# Nanobody variants against a bacterial FeoA-like protein

The surface this nanobody covers is made of a helix, the neighbouring beta strands and a short loop carrying charged side chains. It belongs to a bacterial ferrous iron transporter FeoA-like domain-containing protein. All complexes here are predicted, and every effect on binding is computed from those models rather than measured.

Target sequence: MDLLMAPTGKIMRIIKIKLDGEQKKQLANMGFVENANITVLTENTGNIIVNVKDSRVGIGKDIAQRIIVVPE

Starting nanobody: EVQLVESGGGVVQPGGSLRLSCAASGFTFSIAPMYWYRQAAGIERELIAAIDYDGGTEYVDSVKGRFTISRDNSENTMYLQMNSLRAEDTGLYYCARPKVIDGVIYLDNNLIWGQGTLVTVSS

In silico complex, binder last:
Amino acid sequence: MDLLMAPTGKIMRIIKIKLDGEQKKQLANMGFVENANITVLTENTGNIIVNVKDSRVGIGKDIAQRIIVVPE
Amino acid sequence: EVQLVESGGGVVQPGGSLRLSCAASGFTFSIAPMYWYRQAAGIERELIAAIDYDGGTEYVDSVKGRFTISRDNSENTMYLQMNSLRAEDTGLYYCARPKVIDGVIYLDNNLIWGQGTLVTVSS
């Protein structure tokens, strides 16, 4: 499923990132890489807030749709 | 007030080296990811290197092996060591960071920018 559809509070594992270029580099720099754990914490108007590698990170819903996850 | 001030730009021959600095103030430097961008004439700014708060790095392919991003959290300063410089490295170099609001790091391309420092690589 894509990350936007993931249930809040559930530890998920990233299996694919459907992004390239600058956005992929910025995500990878924050720990958004294959096999990393990610948890959706909440959402606001245009973003979801996730926990990755001990950081709270806000990403756009369009970016979240390109991150494919499975339950850990 | 968040401020980013670049320095260290100049004129250098091909194959030469420069070290850029980005002095940061007005935020907790040690928890923020930091970026170097560059802009050649007539081209949009491009990300060239990124460094996370724990020291993890990312580079674009055109600079891998030649440029090294680093940070010194005790000095609130980020660096870019540029080696084996080429004419195509000429441009205005900016440091940048994402917005951080209530402890959340936003990766939405609304970055906070420095003023830039000019690097010219010419024979």

Residues are numbered sequentially along each chain, not by an antibody scheme. In the starting model, the binder's CDR1, CDR2 and nearby framework face the target helix from E22 to M30. CDR2 also reaches target K53 and S55, while CDR3 lies along the strand containing R56 to I59. Each mutant is made from the incumbent, the best design so far, and compared with it. Replacements are always in the binder.

1. D52->W, in CDR2, is predicted to bind far more weakly. The aspartate rests against target N29 and forms a salt bridge with target K53. Tryptophan keeps the N29 contact and reaches Q26, but gives up the bridge. Binder Y35 also loses target Q26, and binder Y37 loses E22, which suggests that the bulky ring disturbs the fit along the helix.

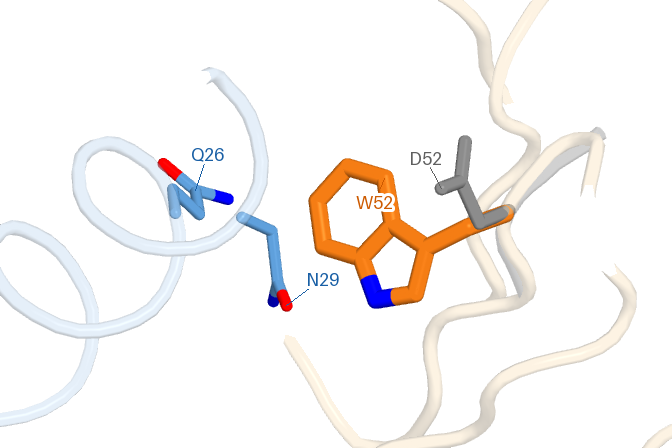
D52->W beside target Q26 and N29, with the old binder laid onto the new pose, the old side chain gray, the new one orange and target residues blue. The close-ups each come from a single predicted structure, whose polar contacts are dashed; the text counts only contacts that most of the models share.

2. D52->N outperforms the starting design in silico and becomes the incumbent. Asparagine also gives up the salt bridge, and binder Y53 loses its hydrogen bond to the backbone of target K53. However, the new side chain stays against target N29 and hydrogen-bonds to its backbone. An amide can donate a hydrogen bond where a carboxylate cannot, with almost no change in size, and that probably explains the gain.

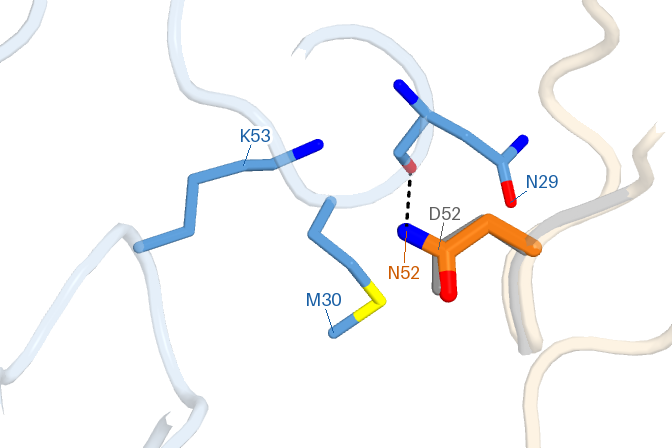
D52->N with target N29, M30 and K53.

3. With V104->Y, in CDR3, predicted affinity is much lower. Valine nestles against I49, R56 and V57 on the target's strands. The tyrosine mutant cannot be placed reliably on the target, so its contacts are unknown, but a large aromatic ring may simply not fit this space.

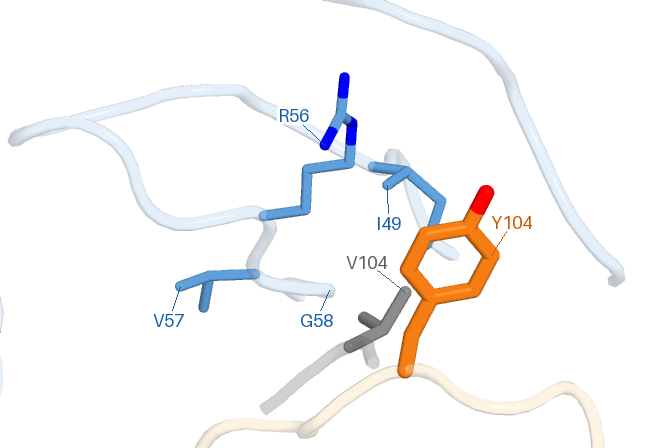
V104->Y with target I49, R56, V57 and G58.

4. Y53->F, in CDR2, leaves predicted affinity about the same. Removing the hydroxyl removes a hydrogen bond to target S55, and the remaining ring only grazes M30 and S55. That bond appears to be worth little overall, perhaps because water can satisfy the same groups. The incumbent keeps its tyrosine.

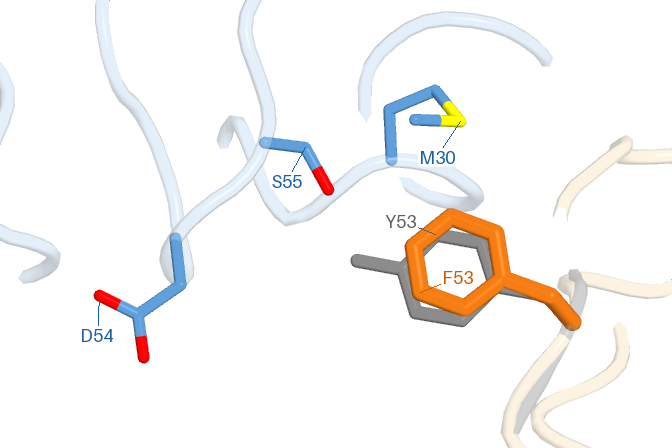
Y53->F near target M30, D54 and S55.

5. V104->I performs on a par with the incumbent in silico and is not carried forward. Isoleucine touches the same target residues as valine: I49, R56 and V57. Both side chains are hydrophobic and branch at the beta carbon, so the site seems to accept one extra carbon on a similar shape without rewarding it.

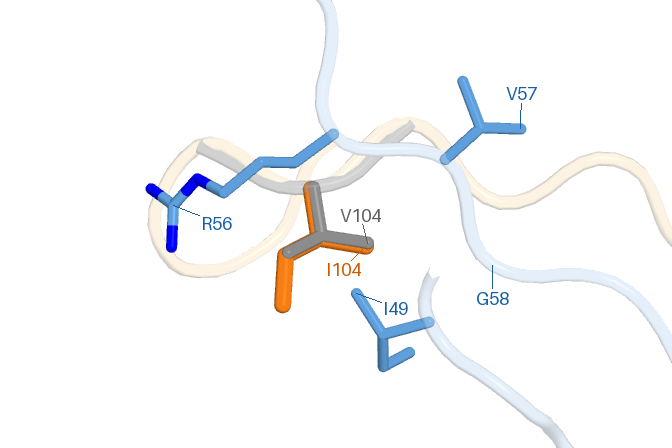
V104->I beside target I49, R56, V57 and G58.

6. L107->N, in CDR3, is expected to hurt binding severely. Leucine sits among target L27, M30 and V57, a hydrophobic patch where helix meets strand, while its backbone hydrogen-bonds to that of G58. With asparagine, the modelling yields no dependable complex. The two side chains are similar in size, so the likely problem is a polar amide in greasy surroundings.

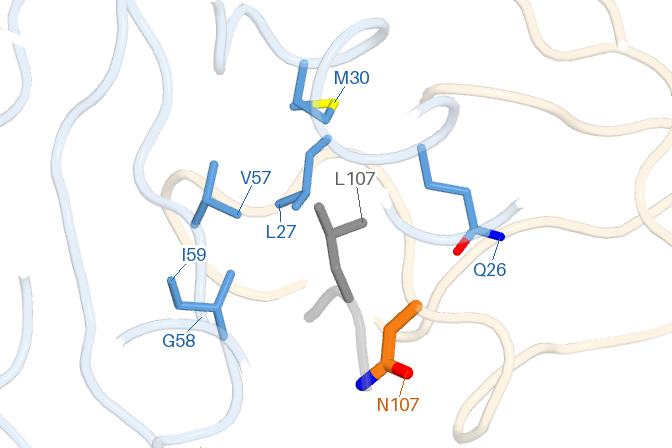
L107->N laid onto the earlier design's pose, with target Q26, L27, M30, V57, G58 and I59.

7. V104->M underperforms in silico by a wide margin. Methionine retains target I49 but loses R56 and V57. Elsewhere, binder L107 gains contact with target I59, and the backbone of binder G56 loses its hydrogen bond to N29. Taken with the tyrosine and isoleucine mutants, this suggests that position 104 needs a compact, branched shape as well as hydrophobicity.

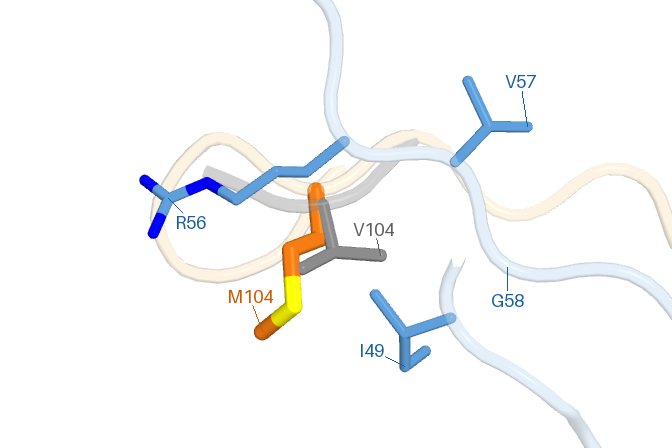
V104->M with target I49, R56, V57 and G58.

8. Y106->L, in CDR3, is predicted to bind more weakly. The tyrosine spreads across target N47, I49 and G58, whereas leucine just brushes G58. Binder Y53 regains its hydrogen bond to the backbone of target K53, apparently too little to compensate. A broad, flat ring probably covers this strand surface better than a shorter aliphatic group can.

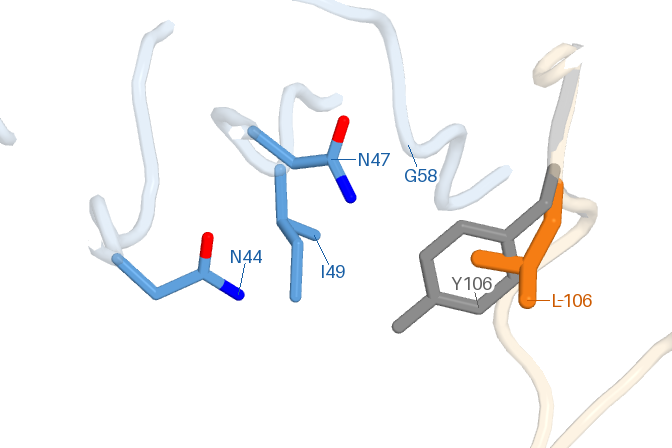
Y106->L near target N44, N47, I49 and G58.

9. Y53->R raises predicted affinity, making D52->N + Y53->R the incumbent. In place of tyrosine's hydrogen bond to target S55, arginine makes one to the backbone of target D54. Binder N52 adds a hydrogen bond from its own backbone to target N29, although binder D54 loses its salt bridge with target K53. Arginine's long reach and hydrogen-bond donors may suit this loop, and its positive charge may be welcome near the target's aspartate.

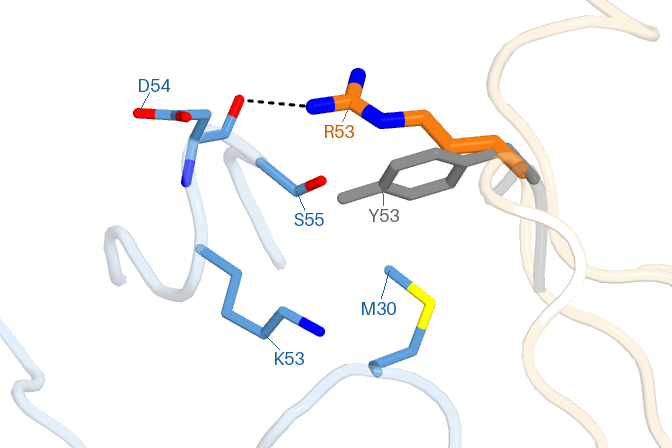
Y53->R with target M30, K53, D54 and S55.

10. For Y35->H, in CDR1, predicted affinity is far lower. Histidine lies against target Q26 just as tyrosine does, so the visible changes are elsewhere. Binder Y37 loses its hydrogen bond and packing with target E22, and binder V60 leaves K25, while binder I105 and L107 gain contact with M30 and I59, respectively. One reading is that the smaller, more polar ring lets the nanobody shift away from the E22 end of the helix.

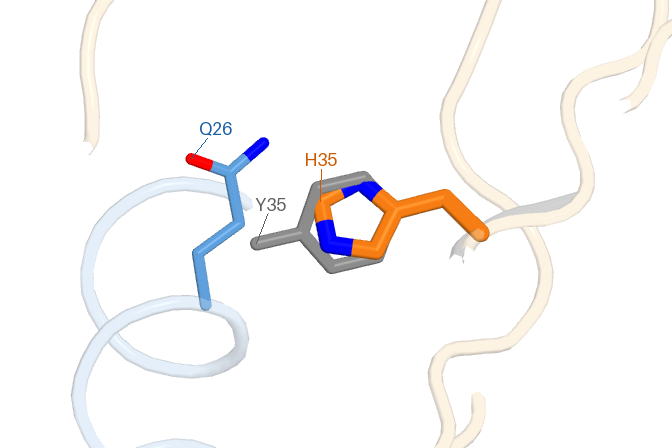
Y35->H beside target Q26.

11. E58->W, in CDR2, is expected to hurt greatly. The glutamate leans on target N29, whereas tryptophan meets K25 instead. The backbones of binder N52 and G56 lose their hydrogen bonds to N29, and binder V60 loses touch with K25. The large ring seems to gain its new contact at the expense of the polar network around N29.

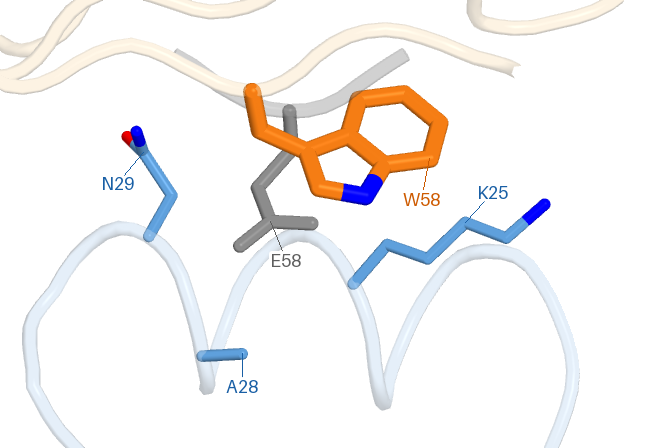
E58->W with target K25, A28 and N29.

12. P33->N, in CDR1, is predicted to bind much more weakly. Either residue contacts target M30. Binder N52 loses its backbone hydrogen bond to target N29 and binder V60 parts from K25, but new contacts appear with target A28, M30 and I59. These mixed changes do not clearly explain so large a drop. Proline's rigid ring may help hold the loop in shape.

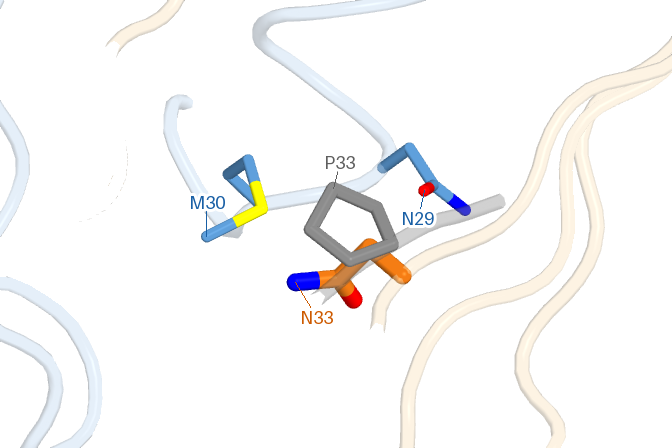
P33->N near target N29 and M30.

13. Y35->G falls far short of the incumbent in silico. Glycine removes the whole side chain that lay against target Q26, and no trustworthy arrangement of the complex emerges. Together with the histidine mutant, this suggests that the full tyrosine ring helps seat the nanobody on the helix. Glycine could also loosen the binder's own backbone.

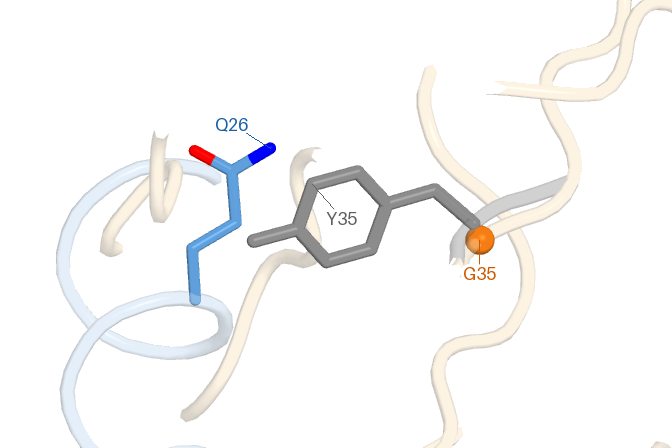
Y35->G laid onto the earlier design's pose, with target Q26.

14. I51->F, in CDR2, sharply lowers predicted affinity. Isoleucine makes only glancing contact with target N29, and phenylalanine has no consistent contact with the target. Yet binder A50, G56 and E58 all lose their interactions with N29, even as binder D54 recovers its salt bridge to target K53. Position 51 probably supports CDR2 from within, where a bigger residue could distort the face the loop presents.

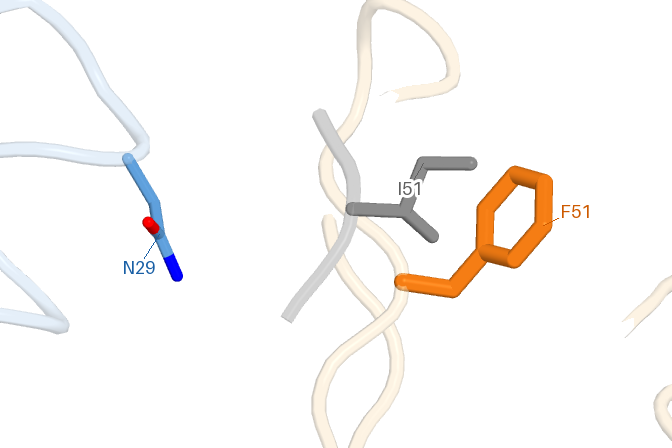
I51->F with target N29.

15. N52->V is predicted to bind far less tightly. Valine touches target N29 and M30, but the hydrogen bonds to N29 from asparagine's side chain and backbone are gone. Of the residues tried here, only asparagine bonds to the target's backbone, which supports the idea that this polar fit matters more than added hydrophobic contact.

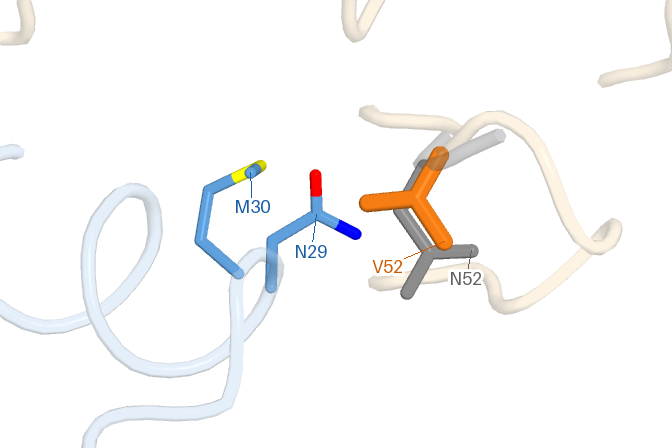
N52->V beside target N29 and M30.

16. I105->W, in CDR3, is predicted to bind more tightly and becomes the incumbent. Isoleucine contributes through its backbone, which pairs with the backbone of target R56 and G58. Tryptophan preserves that pairing and lays its ring against M30, a plausible source of the gain because methionine sits well against aromatic surfaces. Meanwhile, binder R53 settles against target D54, and binder D54 regains its salt bridge with target K53. The apparent costs are that binder D54 approaches the like-charged target D54, and binder G56 loses its hydrogen bond to N29.

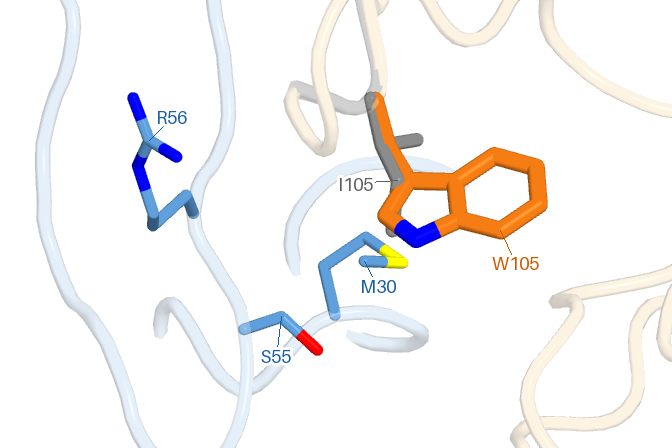
I105->W with target M30, S55 and R56.

The best design overall is D52->N + Y53->R + I105->W. Its predicted affinity is far higher than that of the starting nanobody, and its interface is modelled with confidence.

Final nanobody: EVQLVESGGGVVQPGGSLRLSCAASGFTFSIAPMYWYRQAAGIERELIAAINRDGGTEYVDSVKGRFTISRDNSENTMYLQMNSLRAEDTGLYYCARPKVIDGVWYLDNNLIWGQGTLVTVSS

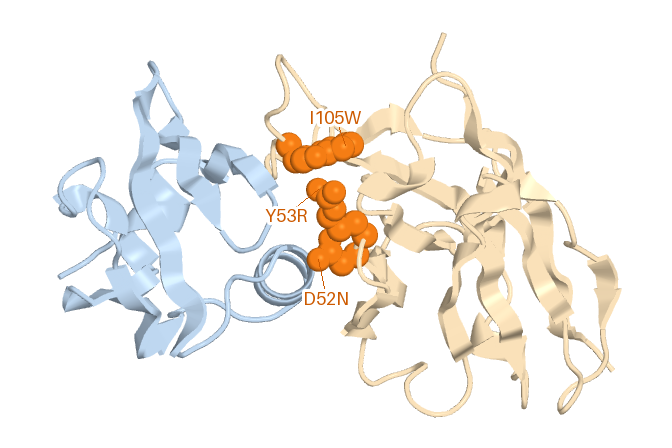
The whole final complex, with the target pale blue, the binder pale orange and the side chains that differ from the start as orange spheres.

Along the target's strands, the predictions favor a CDR3 that pairs backbone to backbone with R56 and G58 and covers the adjacent surface with well-fitted side chains. In the binder, that means valine or isoleucine at 104, tryptophan at 105 to reach target M30, a tyrosine ring at 106, and leucine at 107 for the hydrophobic patch between helix and strand.

Along the helix, they favor keeping binder P33 against target M30 and Y35 against Q26, with a small amide at 52 to hydrogen-bond with N29. Binder I51 and E58 appear to support that arrangement. At the charged loop, arginine at binder position 53 does better in silico than either aromatic residue tried. The predictions argue against bulky rings at binder positions 51, 52, 58 and 104, methionine at 104, valine at 52, asparagine at 33 or 107, and smaller side chains at 35 or 106.